Interviewer: How does a nanobody grip a site that mixes nonpolar strand residues, backbone groups needing hydrogen bonds, and charges of both signs? That is the problem posed by the abasic site processing protein from Burkholderiales.

The target sequence is: MRSTGFSGLGRGRHTHGLILVDAFYENVAGPDGKNIVLEFRPDPPQTLLVACVWSHWRASKPGEQDLLSFAIITDDPPPEIAEAGHDRCPVAIKQENIDAWLNPEPRNLDASDAILEDKLRPYYVHRLAP

The starting nanobody is: QVQLQESGGGLVQAGGSLRLSCTTSGFSVSRAAVSWFRQAPGEEREFVGAIRRKSGNTYYADSVKGRFTISRDNAKNTFYLQMNSLKTEDTAVYYCAAALVDLAHLGLEGNYDYWGQGTQVTVSS

Folding the sequences together gives this model.
């Protein structure tokens, strides 16, 4: 049965998360306009803590399992990623902001936004994905 | 409390134009990524287009590229969907949806926390 609306489902509170990332992969247009996949990584190499959000969807019917979903938070790309042809970049969280990111004030969206603006900014290099 | 309200739907002849509005309250429009979705009777809801919160870059489904334009007006706390060269297959209920962070996959319904009630667009031949 196809969904006829989205208003009937309950949605849990979004929870902040972090994902450990050594490299990330993006589709871009190659020199001939064909899609290619680039591997981006920090230089010098480091493991990034990338911001994400996740949601816990409560089951609305007996016997149904709760759902857990998450999404990567992105921002505008730095110049080296933009020049490679990609229009967004995962947000790496600075070590000093980890606790505040994982323990947000529930109604203080400005504090969370400030953490995302105060992102870790490594230099990214790329290559064709293996 | 965050709320979205669509308006501007109605009946229009094929080839015509219509502008939908999504007025927001409880947050500044400059802090939101907004997407438009639509649902025709008996069909699944489909992505129409989106605007990212910081860059303001817009993205569109192939079926509407070149005909539809998303914009925002911070002074009016409103997002718009300008629909030109309308076709009968554009007939649907149109929904705006918002997220207060930019997420990697703009076309996924589950990425949006706030939704309007929808506005009907009917395109007659």
């Amino acid at each position: 049965m196809r969904s006829t609306g989205f208003s009937g489902l309950g949605r849990g509170r979004h929870t902040h998360g972090l994902i450990l990332v050594d490299a990330f992969y993006e589709n871009v247009a190659g020199p001939d306009g064909k899609n290619i996949v680039l591997e981006f990584r920090p230089d010098p190499p480091q493991t990034l803590l990338v911001a994400c959000v996740w949601s816990h969807w409560r089951a609305s019917k007996p016997g149904e399992q709760d759902l857990l979903s998450f999404a990567i938070i992105t921002d505008d790309p730095p110049p080296e990623i933009a020049e490679a042809g990609h229009d967004r970049c995962p947000v790496a969280i600075k070590q000093e902001n980890i606790d505040a990111w994982l323990n947000p004030e529930p109604r203080n969206l400005d504090a969370s936004d400030a953490i995302l603006e105060d992102k870790l900014r490594p230099y990214y290099v790329h290559r064709l994905a293996p | 409390q965050v709320q979205l309200q669509e308006s501007g739907g109605g009946l229009v002849q094929a080839g015509g134009s219509l502008r939908l509005s999504c007025t927001t309250s409880g947050f500044s429009v400059s802090r939101a990524a907004v997407s438009w979705f639509r649902q025709a009777p008996g069909e699944e809801r489909e992505f129409v287009g989106a605007i990212r919160r910081k860059s303001g870059n817009t993205y569109y489904a192939d079926s509407v590229k070149g005909r539809f334009t998303i914009s925002r007006d911070n002074a009016k706390n409103t997002f718009y969907l300008q629909m030109n060269s309308l076709k009968t297959e554009d007939t649907a209920v149109y929904y705006c949806a918002a997220a207060l962070v930019d997420l990697a996959h703009l076309g996924l319904e589950g990425n949006y926390d706030y939704w309007g009630q929808g506005t009907q667009v009917t395109v007659s031949s």

Designer: The structures and changes in binding are all computed, with none measured. Numbering runs sequentially along each chain, without an antibody scheme. Each mutation is made in the binder and judged against the parent sequence, meaning the best design so far.

Interviewer: Gly110 in CDR3 makes a backbone hydrogen bond to target Arg11. Would Gly110→Glu outcompete the parent sequence?

Designer: No, it is predicted to lose. The mutant has no reliable bound pose, so contacts cannot explain why.

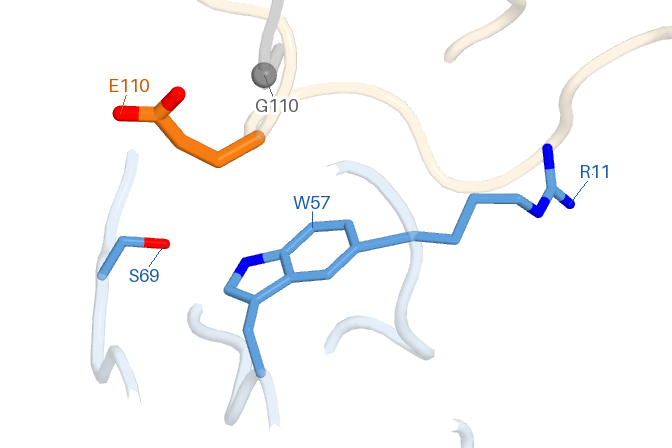
Gly110→Glu with target Arg11, Trp57 and Ser69, showing the old residue in gray, the new in orange and the target's in blue. Dashes in these pictures mark polar contacts in a single prediction; a bond that most other predictions lack is treated as absent in the text.

Interviewer: Will Gly110→Leu, replacing that same glycine, let the binder engage more strongly?

Designer: Yes, more strongly in the prediction. The pose shifts, and leucine settles against target Trp57, Leu67 and Ser69, while binder Trp115 leaves target Phe6. This largely nonpolar patch probably suits leucine better than glutamate. Leu110 is carried forward.

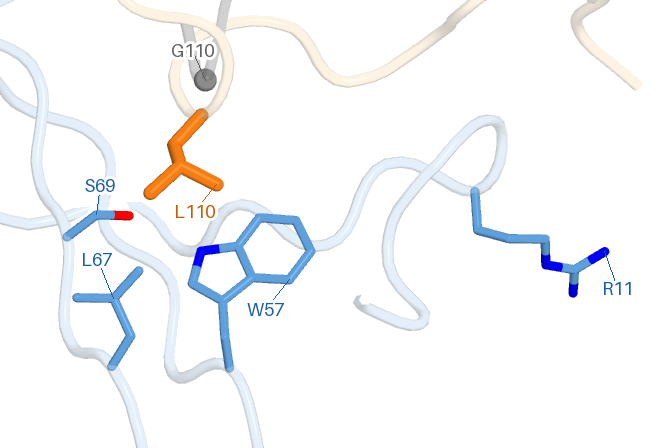
Gly110→Leu with target Arg11, Trp57, Leu67 and Ser69.

Interviewer: Leu103 in CDR3 rests on target Ala71 and Ile73. How does Leu103→Pro change affinity?

Designer: It is expected to lower it sharply, and no dependable pose emerges. Proline may distort a stretch where binder Asp102 and Ala104 pair with the target's backbone.

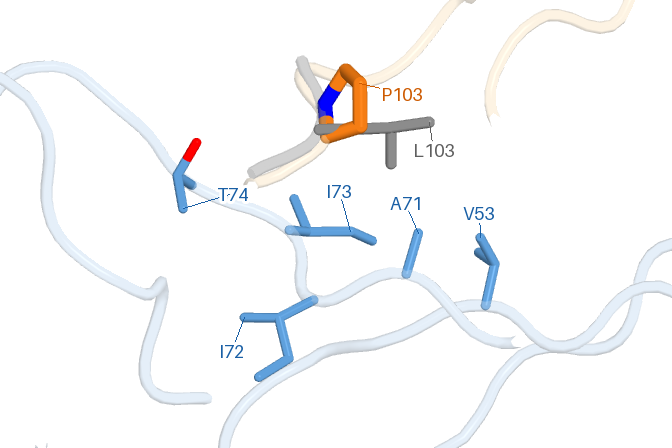
Leu103→Pro with target Val53, Ala71, Ile72, Ile73 and Thr74.

Interviewer: Arg52 in CDR2 hydrogen-bonds to target Thr74 and lies against target Arg88. Is binding lower or higher after Arg52→Gln?

Designer: Higher, as modelled. Glutamine loses the hydrogen bond but still touches Arg88, probably relieving repulsion between two positive charges. Binder Leu103 also trades its packing for a backbone hydrogen bond to Arg88. Gln52 joins the parent sequence.

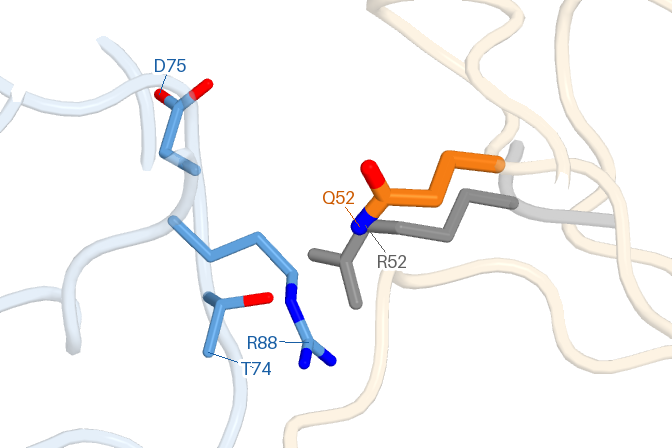
Arg52→Gln with target Thr74, Asp75 and Arg88.

Interviewer: Val101 in CDR3 sits against target Ile73. Would Val101→Lys be a step backward?

Designer: Yes, predicted binding worsens greatly, with no trustworthy pose. A long, charged side chain probably fits poorly against that nonpolar surface.

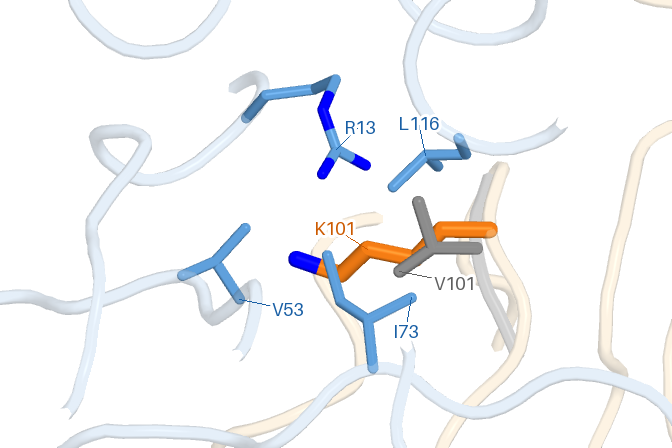
Val101→Lys laid onto the parent's pose, with target Arg13, Val53, Ile73 and Leu116.

Interviewer: Tyr59 in CDR2 leans on target Asp87 and hydrogen-bonds to it. Would the Tyr59→Leu mutant outcompete its parent?

Designer: No, it is expected to lose badly. Leucine makes no lasting target contact, and binder Leu103 swaps its bond to target Arg88 for contact with target Ala71. Leucine may simply lack the ring's reach.

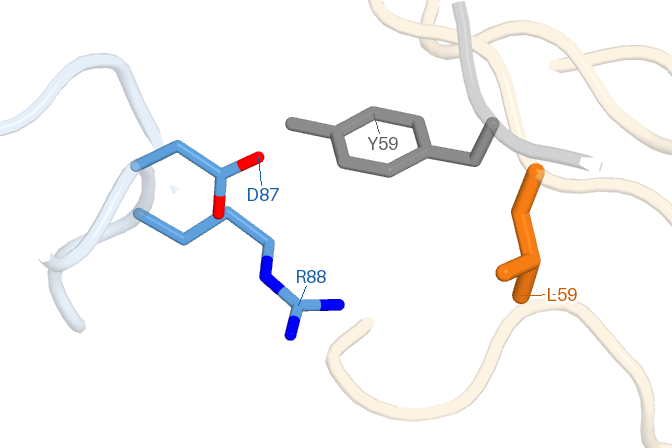
Tyr59→Leu with target Asp87 and Arg88.

Interviewer: Will Tyr59→Glu, at that same contact with Asp87, strengthen engagement?

Designer: No, modelled binding is much weaker. Glutamate forms a salt bridge with target Arg88, but binder Gln52 and Leu103 lose their contacts with that arginine. The new charge pair apparently cannot repay the losses, and nearby Asp87 may repel the acid.

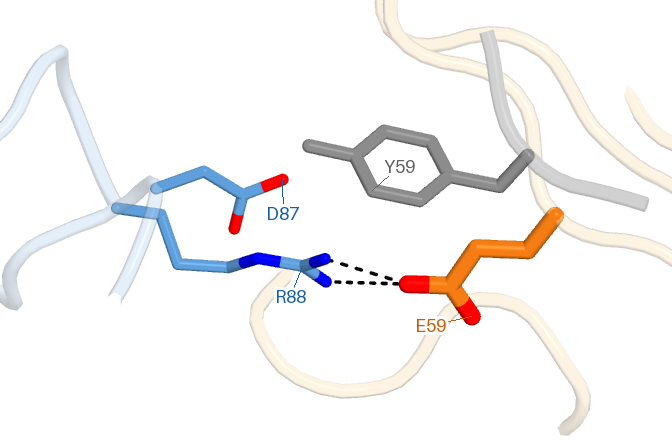
Tyr59→Glu with target Asp87 and Arg88.

Interviewer: Arg31 in CDR1 forms salt bridges with target Asp110 and Asp113. What does Arg31→Tyr do to affinity?

Designer: It lowers predicted affinity steeply, and the binder cannot be placed with confidence. Those acidic helix residues probably need a positive partner, which tyrosine cannot supply.

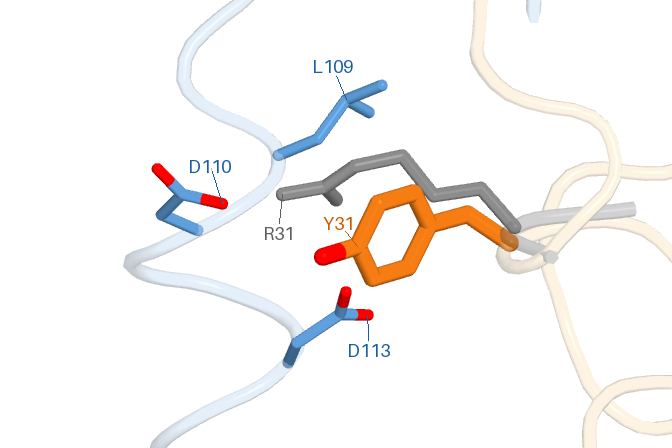
Arg31→Tyr laid onto the parent's pose, with target Leu109, Asp110 and Asp113.

Interviewer: Back at the valine touching target Ile73, is binding lower or higher after Val101→Asn?

Designer: Far lower, by prediction, with no settled pose. Asparagine is near valine's size but polar. Together with the lysine result, that suggests this position needs nonpolar character.

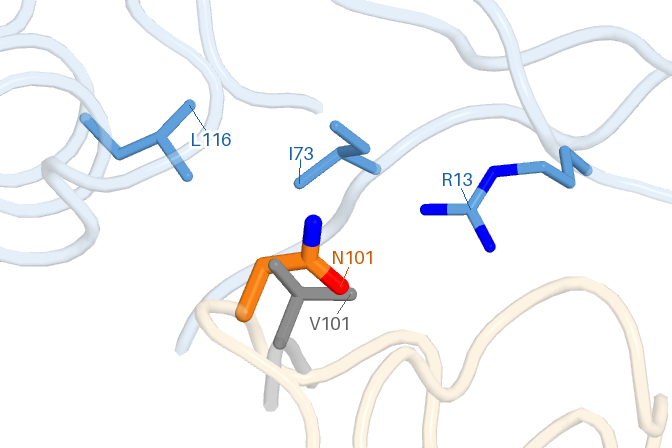
Val101→Asn with target Arg13, Ile73 and Leu116.

Interviewer: Leu103 now makes a backbone hydrogen bond to target Arg88. Would Leu103→Asp set the binder back?

Designer: Yes, computed binding is far worse, and the pose is uncertain. Aspartate could in principle keep a backbone bond, so the likely trouble is a charge beside the target's nonpolar strand residues.

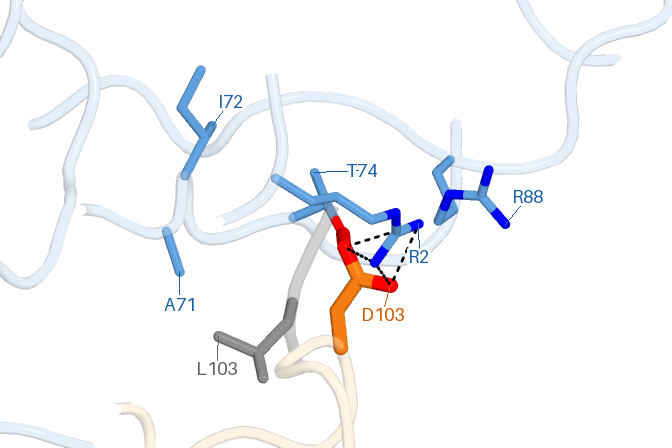
Leu103→Asp with target Ala71, Ile72, Thr74 and Arg88.

Interviewer: Tyr59 still has both its packing and its hydrogen bond with target Asp87. Would Tyr59→Phe beat the parent sequence?

Designer: No, it is predicted to lose, though by less than leucine or glutamate. The ring still meets Asp87, but the hydrogen bond is gone. Both ring and hydroxyl appear useful in this parent.

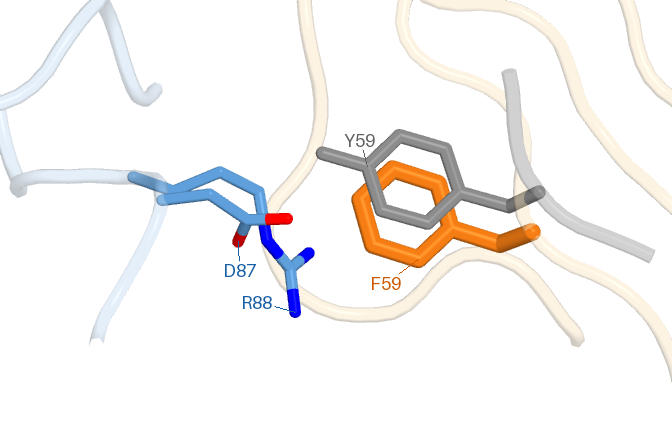
Tyr59→Phe with target Asp87 and Arg88.

Interviewer: Glu109 in CDR3 only grazes target Met1. Will Glu109→His make the binder hold more strongly?

Designer: No, it is expected to hold about as strongly. Histidine finds no consistent partner, suggesting this side chain contributes little. The parent sequence keeps Glu109.

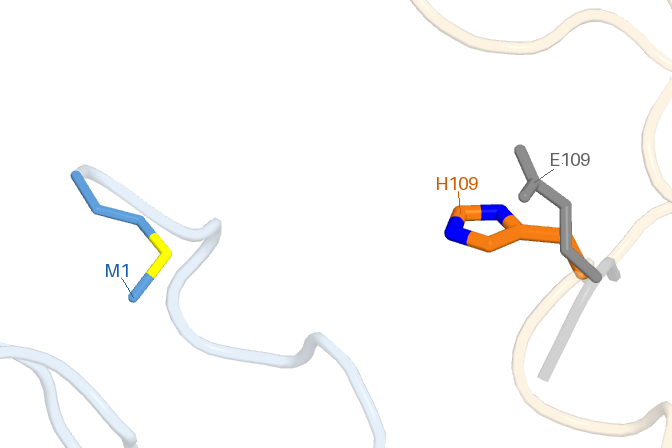
Glu109→His with target Met1.

Interviewer: Ser55 in CDR2 just brushes target Asp76. How does Ser55→Trp affect affinity?

Designer: Predicted affinity falls a long way, and no convincing pose remains. So faint a contact doesn't explain that, though the loop may lack room for tryptophan.

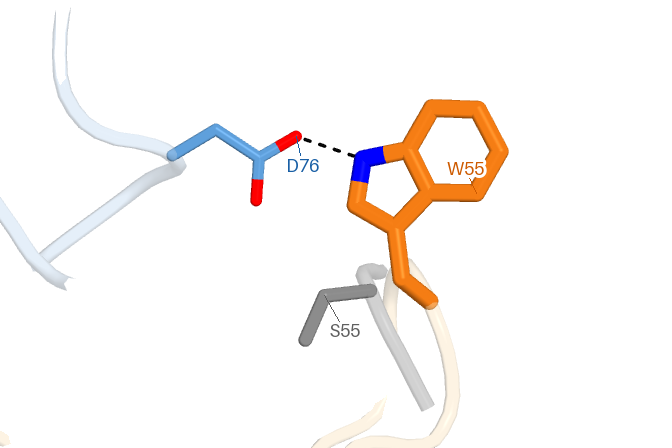
Ser55→Trp with target Asp76.

Interviewer: Tyr112 in CDR3 has no stable target contact in this parent. Is binding lower or higher after Tyr112→Met?

Designer: Much higher, as computed, so Met112 is kept. Methionine itself only skims target Arg13, but binder Leu103 now nestles against target Val53, Ala71 and Ile73, and binder Lys54 is no longer near the like charge of target Lys119. Gln52 loses its contact with target Arg88, and Tyr59 its hydrogen bond to target Asp87. The benefit may be indirect, through better seating of CDR3.

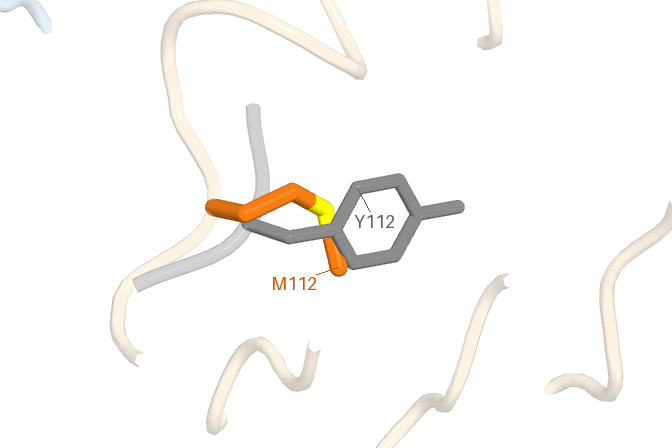
Tyr112→Met, with no target residue close enough to draw.

Interviewer: Leu110 lies against target Trp57, Leu67 and Ser69, and now has backbone hydrogen bonds to target Ser55 and Trp57. Would Leu110→Ile be a step backward?

Designer: Yes, a large one in the prediction. Isoleucine touches the same patch but loses those bonds, and binder Leu103 and Asn111 both leave target Val53. Asn111 also loses its bond to the backbone of target Ser55. Contacts gained at target Asp87 and Arg88 apparently don't compensate. Branching next to the backbone may disturb the loop's fit.

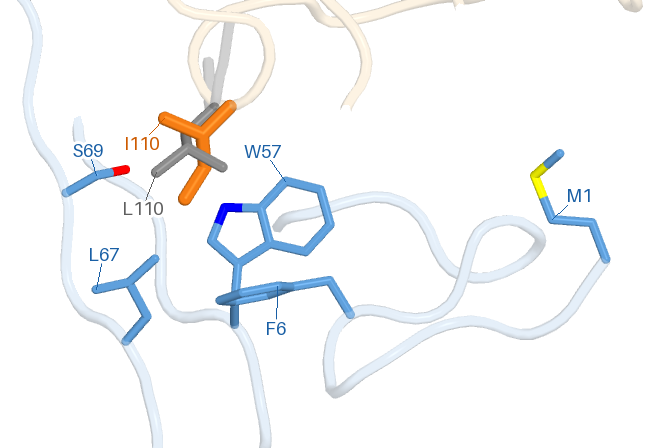
Leu110→Ile with target Met1, Phe6, Trp57, Leu67 and Ser69.

Interviewer: Asp102 in CDR3 pairs backbone to backbone with target Thr74. Would Asp102→His outcompete the parent sequence?

Designer: No, it is predicted to lose heavily, with no well-defined pose. A backbone bond alone doesn't explain a side-chain preference; perhaps aspartate helps shape the loop.

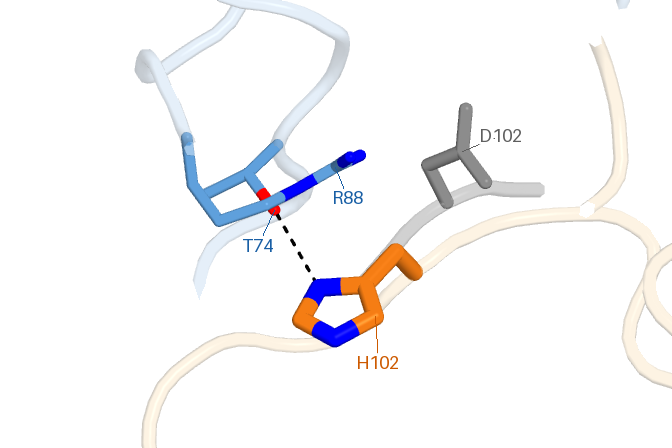
Asp102→His with target Thr74 and Arg88.

Interviewer: Which design comes out best overall?

Designer: The one carrying Arg52→Gln, Gly110→Leu and Tyr112→Met. It has a confidently modelled interface and is predicted to bind far better than the start.

Its sequence is: QVQLQESGGGLVQAGGSLRLSCTTSGFSVSRAAVSWFRQAPGEEREFVGAIQRKSGNTYYADSVKGRFTISRDNAKNTFYLQMNSLKTEDTAVYYCAAALVDLAHLGLELNMDYWGQGTQVTVSS

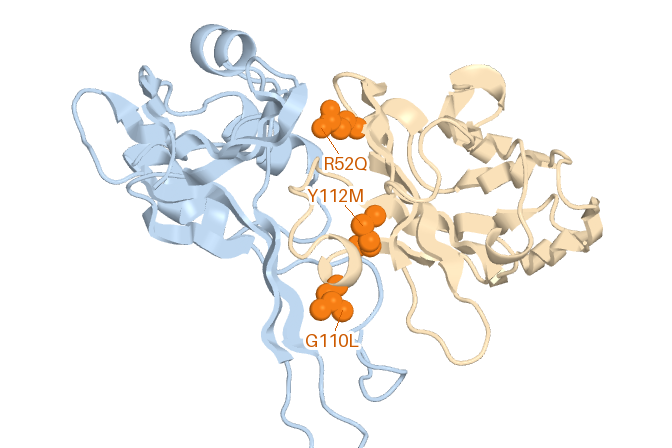
The final complex, with the target pale blue, the binder pale orange and the changed side chains as orange spheres.

Interviewer: What does this target want from a binder?

Designer: The predictions favor a CDR3 that lays nonpolar side chains on and beside the target's strands: Val101 on Ile73, Leu103 on Val53, Ala71 and Ile73, and Leu110 on Trp57, Leu67 and Ser69. Binder Asp102 and Ala104 pair with the target's backbone, while Asn111 adds packing and hydrogen bonds. Methionine is favored over tyrosine at binder position 112, apparently indirectly.

Around that core, they favor positive charges facing the target's acids: Arg31 with Asp110 and Asp113, supported by the untested Arg53 with Asp113 and Lys54 with Asp75 and Glu117. Near target Arg88, they prefer neutral glutamine to arginine at position 52, and tyrosine at 59.

They argue against polar or charged replacements at binder positions 101 and 103, proline at 103, histidine at 102, tryptophan at 55, and giving up Arg31. At 110, glutamate is disfavored, but so is isoleucine, which suggests that shape matters there as well as nonpolar character.